Mutating a helical minibinder against a CarD-like/TRCF domain

The target was a CarD-like/TRCF RNAP-interacting domain-containing protein from Amedibacterium intestinale, possibly just one domain of it. The site spanned a helical face and the neighbouring strands and loops, and the binder was a 64-residue design that met it with two helices.

Target sequence: MPEVGDIVLYRLVVSEFYGIEKEKKNSFCKIRSLEGDGCEFKVPYENVSIHMRTIPNTNELEELLNSLKEMHLYQITRTAVDKICRPVINSFDMEEWMHLLLSLFADKKRAGREKRKFSQKEAMYYHILMQRFISIFSYVLKKDNMQIEKMLLDKLEAAT

Starting binder: NDGLTIKEQLIEIAKDFDIYAQAIAVKLKDAAKSGSKAVKKAKNDFMKASNYILDQIELAANKQ

In silico complex, binder last:
């Protein structure tokens, strides 16, 4: 269980757990987003275990990037986009997130070469995952969002 | 098993809401990078409101 003062992932956003507040018969955890301008939330204490996770360290992120070369791309047909993507988006598994991101990236490249539209649903899931990784990598590696986005795109390009 | 309990239904609703809230948040965060104070406020208000709604659905699920 995270403690007050810990840096965590709350609903997969890099955040600070900075206090506990009691209001009548309810307890709340005070959470501040560390993405950009510091949006603050009060979260019911009983929901903490559902959504709060430890933040990965540098070694875990480096291992994740190194795993890209071992991933086998899968195809995401237009009729199966939600069925394939939703469980991954809702999971807490960074390897599953990266595997899906790589597969979406490959389809995005193929769509561009074939002059067809990358679907709105695929684009939605792609942008959710890219933003999720940009935020996590940027905080852990202490680099700005533009540097991280370029690094991620380079790694994804090399693996497709 | 095709039948979901009320608790399971509420949890699935929260998961659905969360995905679309994340998609909207990505777009709002993008717009806020170059946007006015009003756009940055709208982004923060959306993030707080969506979190509150998710919490209420999940609390209701836990009472089932």
């Amino acid at each position: 269980m995270p403690e007050v003062g810990d840096i965590v992932l709350y609903r997969l956003v890099v955040s600070e757990f900075y206090g506990i507040e009691k209001e009548k018969k309810n307890s709340f955890c005070k959470i501040r987003s560390l993405e950009g301008d510091g949006c603050e939330f009060k979260v019911p204490y009983e929901n903490v275990s559902i959504h709060m996770r430890t933040i990965p360290n540098t070694n875990e992120l480096e291992e994740l990037l190194n795993s890209l070369k071992e991933m086998h791309l899968y195809q995401i047909t237009r009729t199966a986009v939600d069925k394939i993507c939703r469980p991954v988006i809702n999971s807490f598994d960074m390897e599953e997130w990266m595997h899906l991101l790589l597969s979406l990236f490959a389809d995005k490249k193929r769509a561009g070469r074939e002059k067809r539209k990358f679907s709105q649903k695929e684009a939605m899931y792609y942008h959710i995952l890219m933003q999720r990784f940009i935020s996590i990598f940027s905080y852990v590696l202490k680099k700005d969002n533009m540097q991280i986005e370029k690094m991620l795109l380079d790694k994804l390009e090399a693996a497709t | 098993n095709d039948g979901l309990t009320i608790k399971e239904q509420l949890i699935e609703i929260a998961k659905d809401f969360d995905i679309y809230a994340q998609a909207i948040a990505v777009k709002l965060k993008d717009a806020a990078k170059s946007g006015s104070k009003a756009v940055k406020k709208a982004k923060n208000d959306f993030m707080k409101a969506s979190n509150y709604i998710l919490d209420q659905i999940e609390l209701a699920a836990n009472k089932q």

All structures and binding effects here were inferred by computation, not observed in experiments. Each candidate was built from, and compared with, the parent sequence, meaning the best design up to that point.

1. I19->L changed a helix 1 residue that rested against target R86, I89 and N90. Predicted binding was essentially unchanged, so the parent sequence stayed. Leucine traded target N90 for Y125, apparently a similar hydrophobic fit.

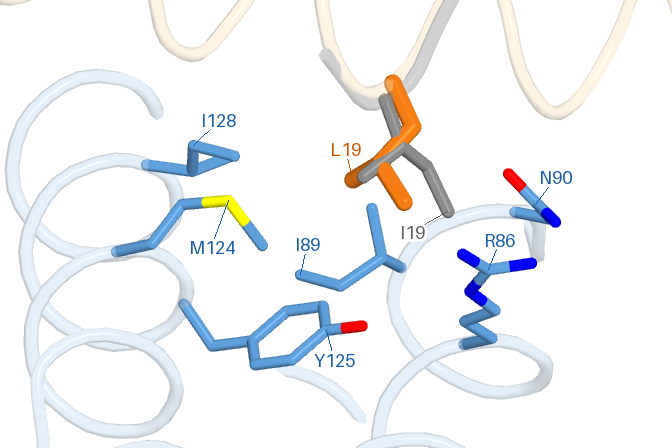
I19->L near target R86, I89 and Y125, with the old side chain gray, the new one orange and target residues blue. Each close-up shows one of several predicted models, with close polar atoms joined by dashes; only those that persist from model to model count as bonds in the text.

2. Q22->T replaced a helix 1 glutamine that touched target I128 and hydrogen-bonded to R132. This was expected to hurt, and was dropped. Threonine contacted target L12 and I128 but made no bond to R132, probably being too short to reach.

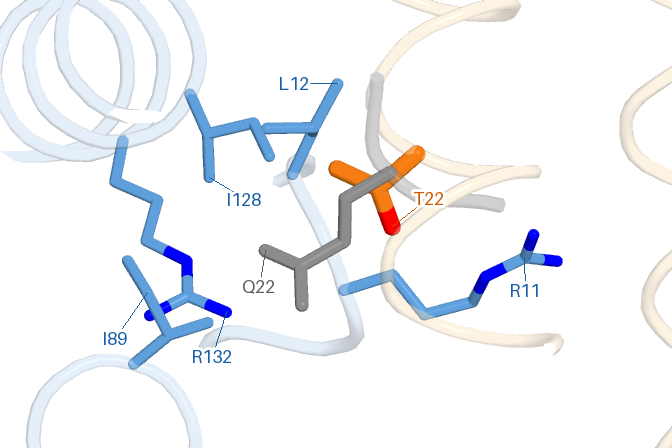
Q22->T with target L12, I128 and R132.

3. A25->I and K29->M came together on helix 1, where the alanine had no steady partner and the lysine formed a salt bridge with target E35. Predicted binding improved, and this became the parent sequence. I25 met target L12, M29 lay against Q131, and binder Q22 gained contacts with target R11 and L12. Added nonpolar packing plausibly outweighed the lost salt bridge, though neither mutation was tested alone.

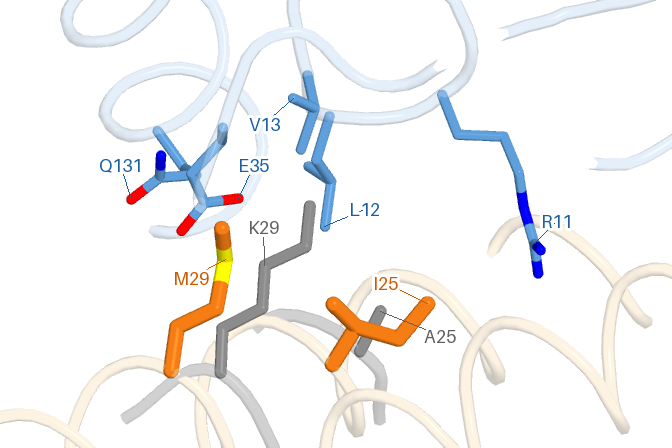
A25->I and K29->M with target L12, E35 and Q131.

4. D16->P replaced a helix 1 aspartate paired with target R86. It was predicted to destabilize the complex severely and was discarded. No reliable binding mode emerged. Proline removes both the charge and a backbone hydrogen-bond donor, so a lost salt bridge, a distorted helix or both could have been responsible.

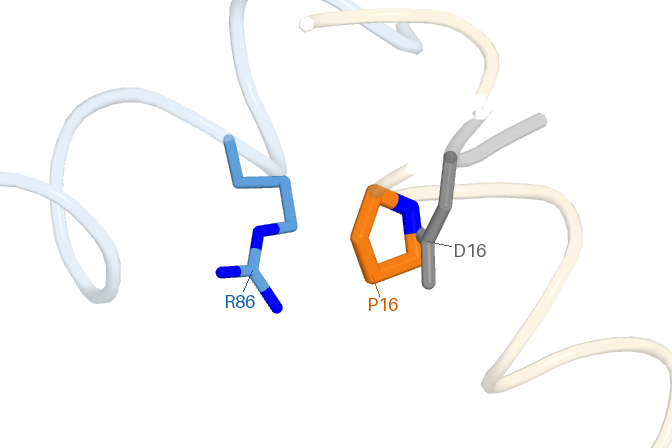
D16->P beside target R86.

5. A21->H enlarged a helix 1 residue that only grazed target R11. The candidate was far inferior by the score and was set aside. Histidine also just brushed R11, while binder Q22 and S50 lost their contacts with it and binder N51 gained one. Crowding around the arginine was possible, but the contacts did not clearly explain so large a drop.

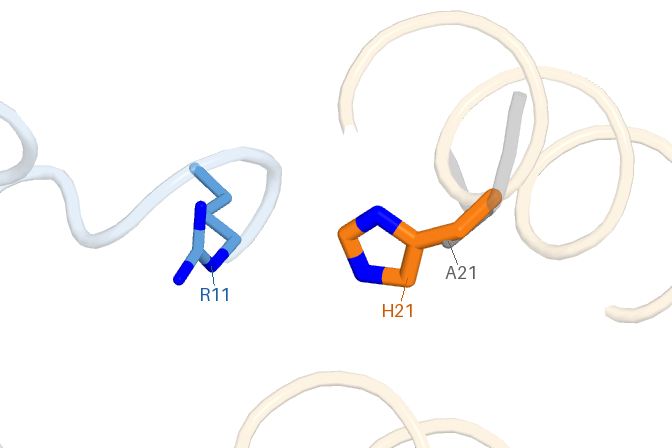
A21->H beside target R11.

6. N62->L, late in helix 2, replaced an asparagine hydrogen-bonded to target E46. Predicted binding barely moved, and the parent sequence stood. Leucine still touched E46, suggesting that this peripheral hydrogen bond contributed little.

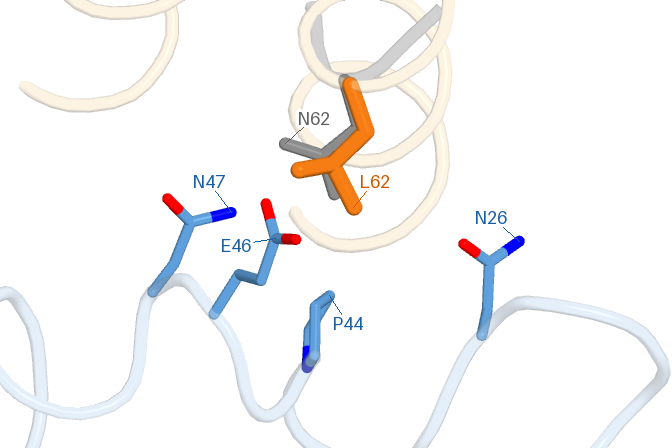
N62->L near target P44 and E46.

7. Q22->L altered the glutamine that now lay against target R11, L12 and I128 while bonding to R132. Predicted binding was sharply reduced, so glutamine stayed. Leucine kept the packing but could not hydrogen-bond to R132. Threonine had lost the same bond, which pointed to a need for a polar group with enough reach.

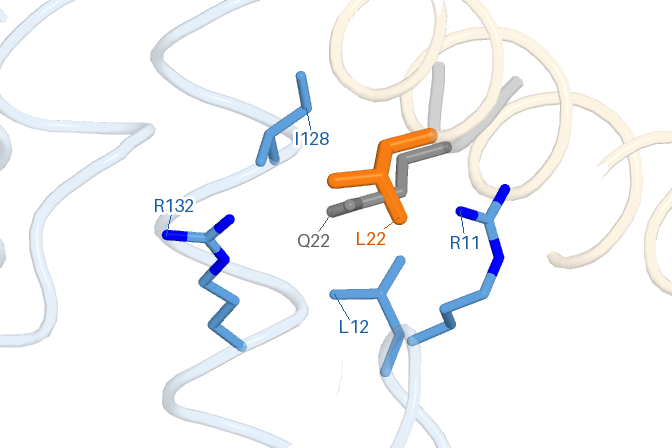
Q22->L with target R11, L12, I128 and R132.

8. K15->Y and K33->I replaced two helix 1 lysines, the first touching target N90 and the second skimming E149. The pair was expected to hurt and was not kept. Y15 still met N90, I33 found no steady partner, and binder Q22 and V26 lost contact with target R11 and L12, respectively. Other contacts appeared, and the decline could not be assigned to either mutation.

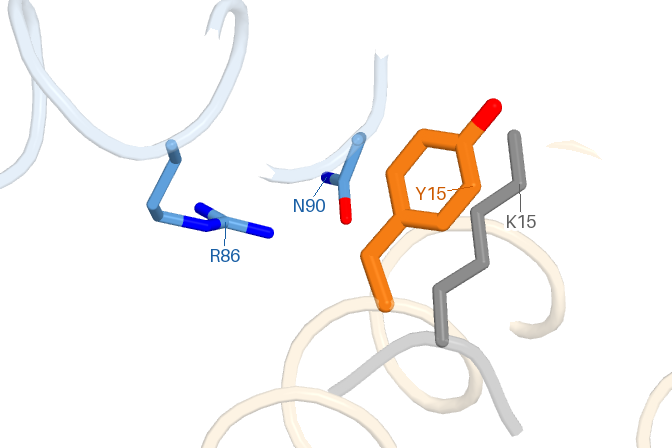
K15->Y with target R86 and N90.

9. L54->E put an acid on helix 2, where leucine leaned on target H51. The candidate was much inferior by the score and was rejected. The complex could no longer be modelled with confidence, perhaps because a carboxylate was costly to shield from water in this spot.

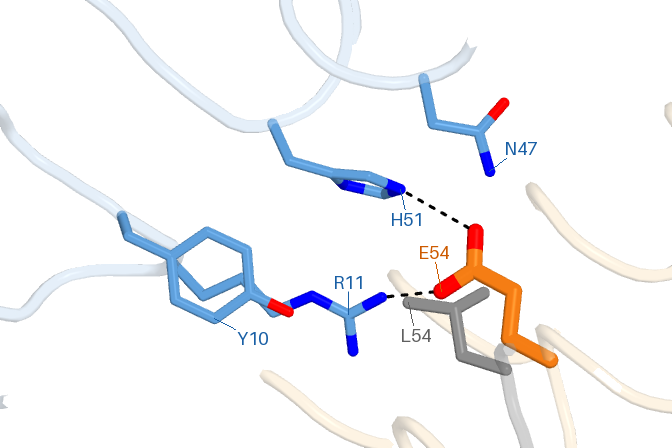
L54->E near target Y10, R11 and H51.

10. D18->N and E58->R changed an acid on each helix. D18 formed a salt bridge with target R11, while E58 touched target N47 and hydrogen-bonded to H51. Together they were predicted to destabilize the complex greatly, and the parent sequence remained. No dependable docking was found, and this candidate alone could not separate the two effects.

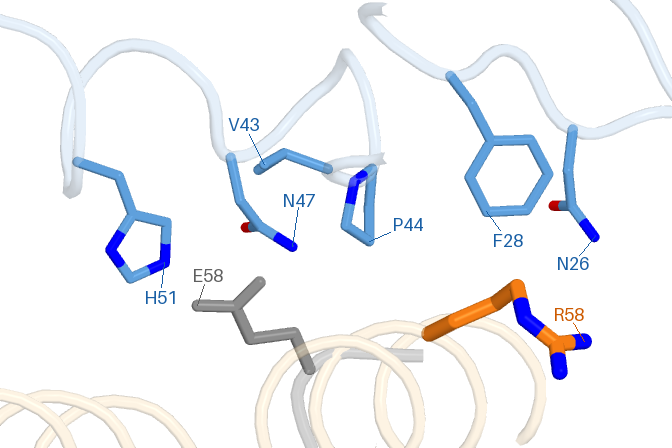
E58->R laid onto the earlier design's pose, near target P44, N47 and H51.

11. V26->K replaced a helix 1 valine nestled among target L12, H127 and Q131. Predicted binding was greatly reduced, so valine was retained. The binder had no convincing placement, likely because a long, charged side chain suited this snug position poorly.

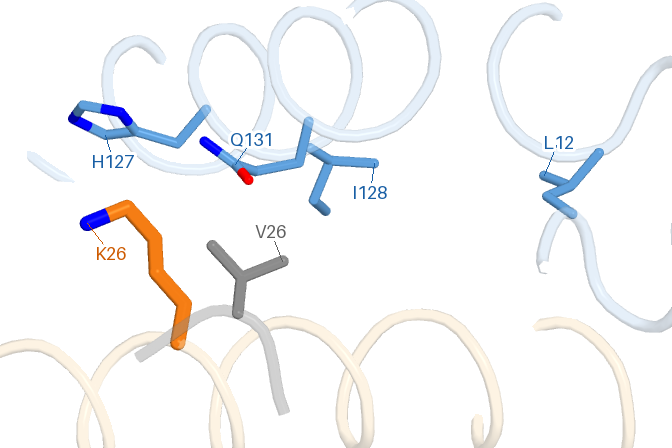
V26->K among target L12, H127, I128 and Q131.

12. V26->T changed the same valine, alongside N51->K on helix 2, where asparagine bonded to target Y10 and touched F41. This was expected to hurt badly and went no further. The modelled arrangement was again unreliable. A hydroxyl in a nonpolar contact or the loss of the Y10 bond could each have mattered.

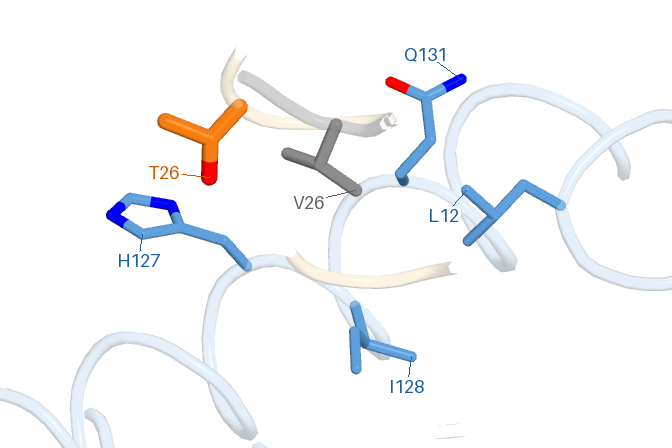
V26->T laid onto the earlier design's pose, among target L12, H127, I128 and Q131.

13. I19->E introduced a charge where isoleucine now contacted target I89 and M124. Predicted binding was reduced, and the mutation was dropped. Glutamate made a salt bridge with target R86 and hydrogen bonds to N90 and Y125, but these apparently did not repay the lost hydrophobic packing and the cost of desolvating an acid.

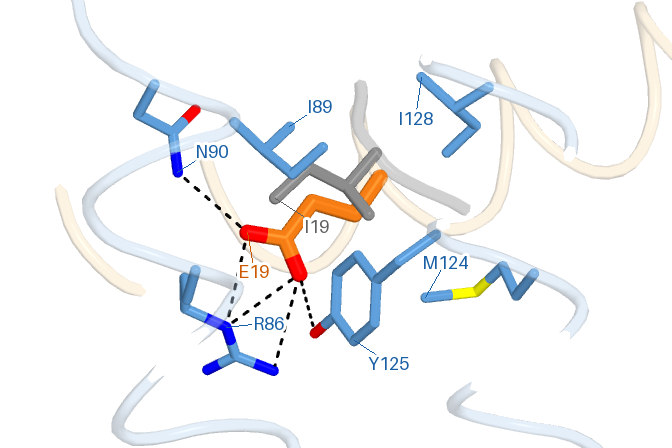
I19->E with target R86, I89, N90, M124 and Y125.

14. I19->V shortened that same isoleucine beside target I89 and M124. The candidate was about level by the score, leaving the parent sequence in place. Valine touched only target R86, so the position seemed to prefer nonpolar character without demanding an exact shape.

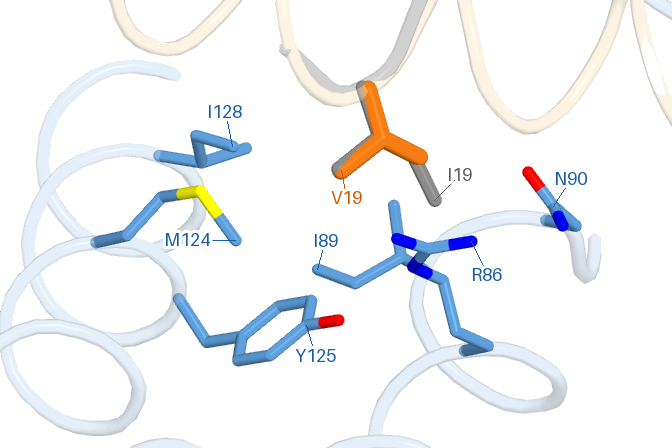
I19->V with target R86, I89 and M124.

15. N44->Y replaced a helix 2 asparagine that bonded to target D37 and touched C39. Strong destabilization of the complex was predicted, so asparagine stayed. No trustworthy pose remained, and the aromatic ring may have been too bulky for this target loop.

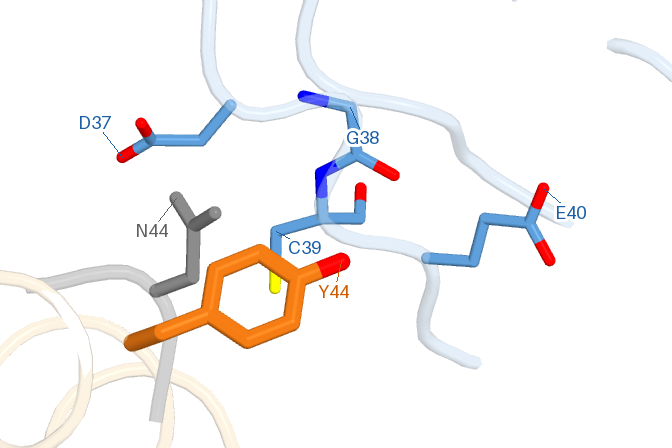
N44->Y beside target D37, G38 and C39.

16. E58->R was made alone, replacing the glutamate against target N47 and H51. It was expected to help and entered the parent sequence. Arginine hydrogen-bonded to target Y10 and lay along P44 and H51, while binder K43 paired with target D37 and binder M47 reached target V13. Its long chain may have suited those rings. This also implicated D18->N as the likely problem in candidate 10.

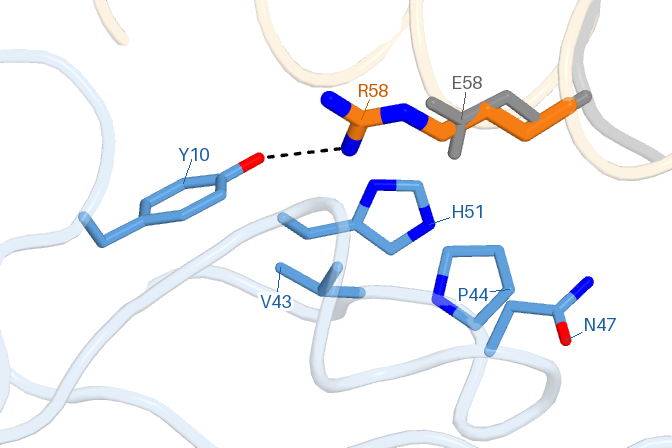
E58->R with target Y10, P44 and H51.

17. D55->N neutralized a helix 2 aspartate resting on target P44. Predicted binding improved, and the mutation was carried forward. Asparagine kept that contact and added a hydrogen bond to the backbone of target K42, probably because its amide can donate to a carbonyl as a carboxylate cannot.

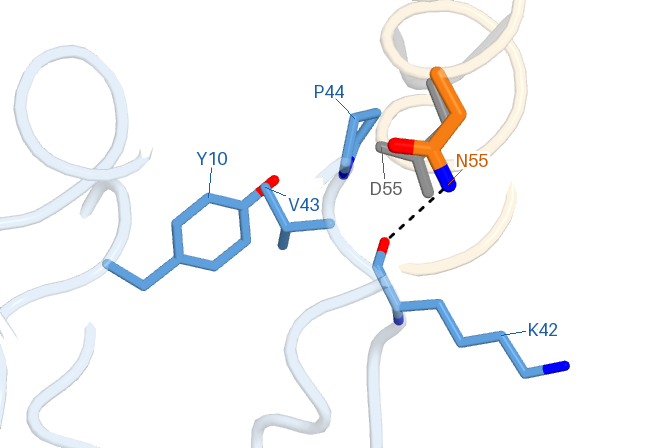
D55->N with target K42, V43 and P44.

18. R58->L replaced the arginine lying on target P44 and H51. Predicted binding was about the same, so arginine stayed. Leucine covered both residues plus N47, as other contacts came and went. Packing here, or simply being rid of the acid, seemed to matter more than positive charge.

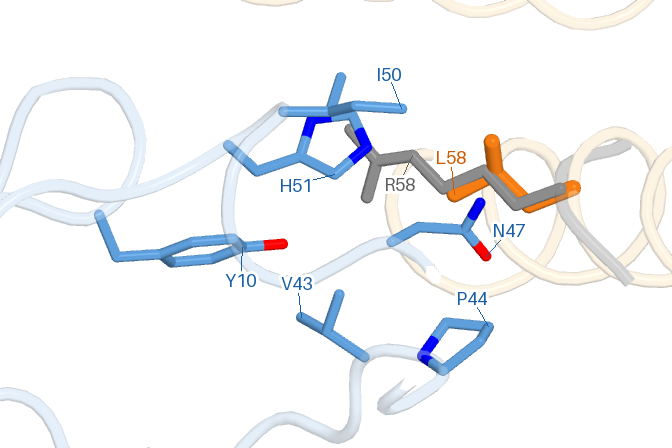
R58->L with target P44, N47 and H51.

19. D18->L replaced the helix 1 aspartate paired with target R11. This was predicted to destabilize the complex heavily and was not adopted. No credible complex was modelled. Both candidates lacking this acid had fared similarly, suggesting that its salt bridge anchored the interface.

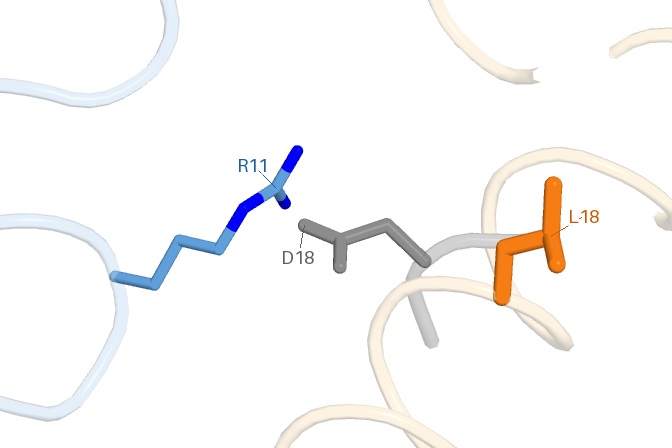
D18->L beside target R11.

The best design was candidate 17, carrying A25->I, K29->M, D55->N and E58->R. It was far superior to the start by the score, and its interface was predicted with confidence.

Final binder: NDGLTIKEQLIEIAKDFDIYAQAIIVKLMDAAKSGSKAVKKAKNDFMKASNYILNQIRLAANKQ

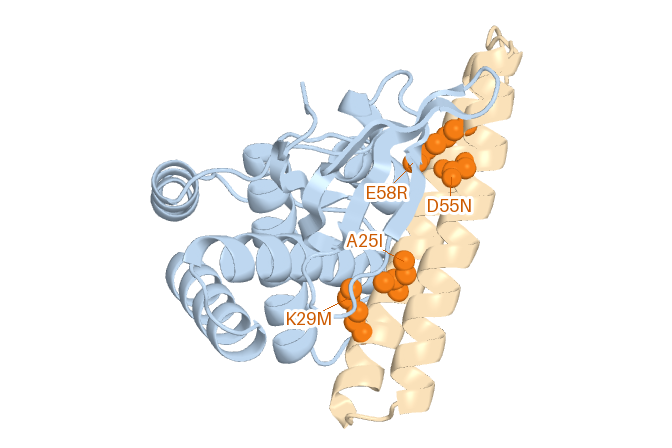
The final complex, with the target pale blue, the binder pale orange and side chains that differ from the start as orange spheres.

On helix 1, the predictions favored a few well-placed polar groups: aspartate at binder position 18 for target R11, glutamine at 22 for target R132, and aspartate over proline at 16 for target R86. Around these they favored nonpolar packing, with isoleucine, leucine or valine at 19, valine at 26, and the I25 and M29 pair against target L12 and Q131.

On helix 2, they favored asparagine at 44 beside the target's C39 loop, leucine at 54, asparagine at 55 for the target K42 backbone, and arginine or leucine at 58 over target P44 and H51. Binder N51 bonded to target Y10 but was never tested alone, and position 62 tolerated leucine. The predictions disfavored removing the acid at 18 or the amide at 22, adding rings at 21 or 44, and placing charges at 19, 26 or 54.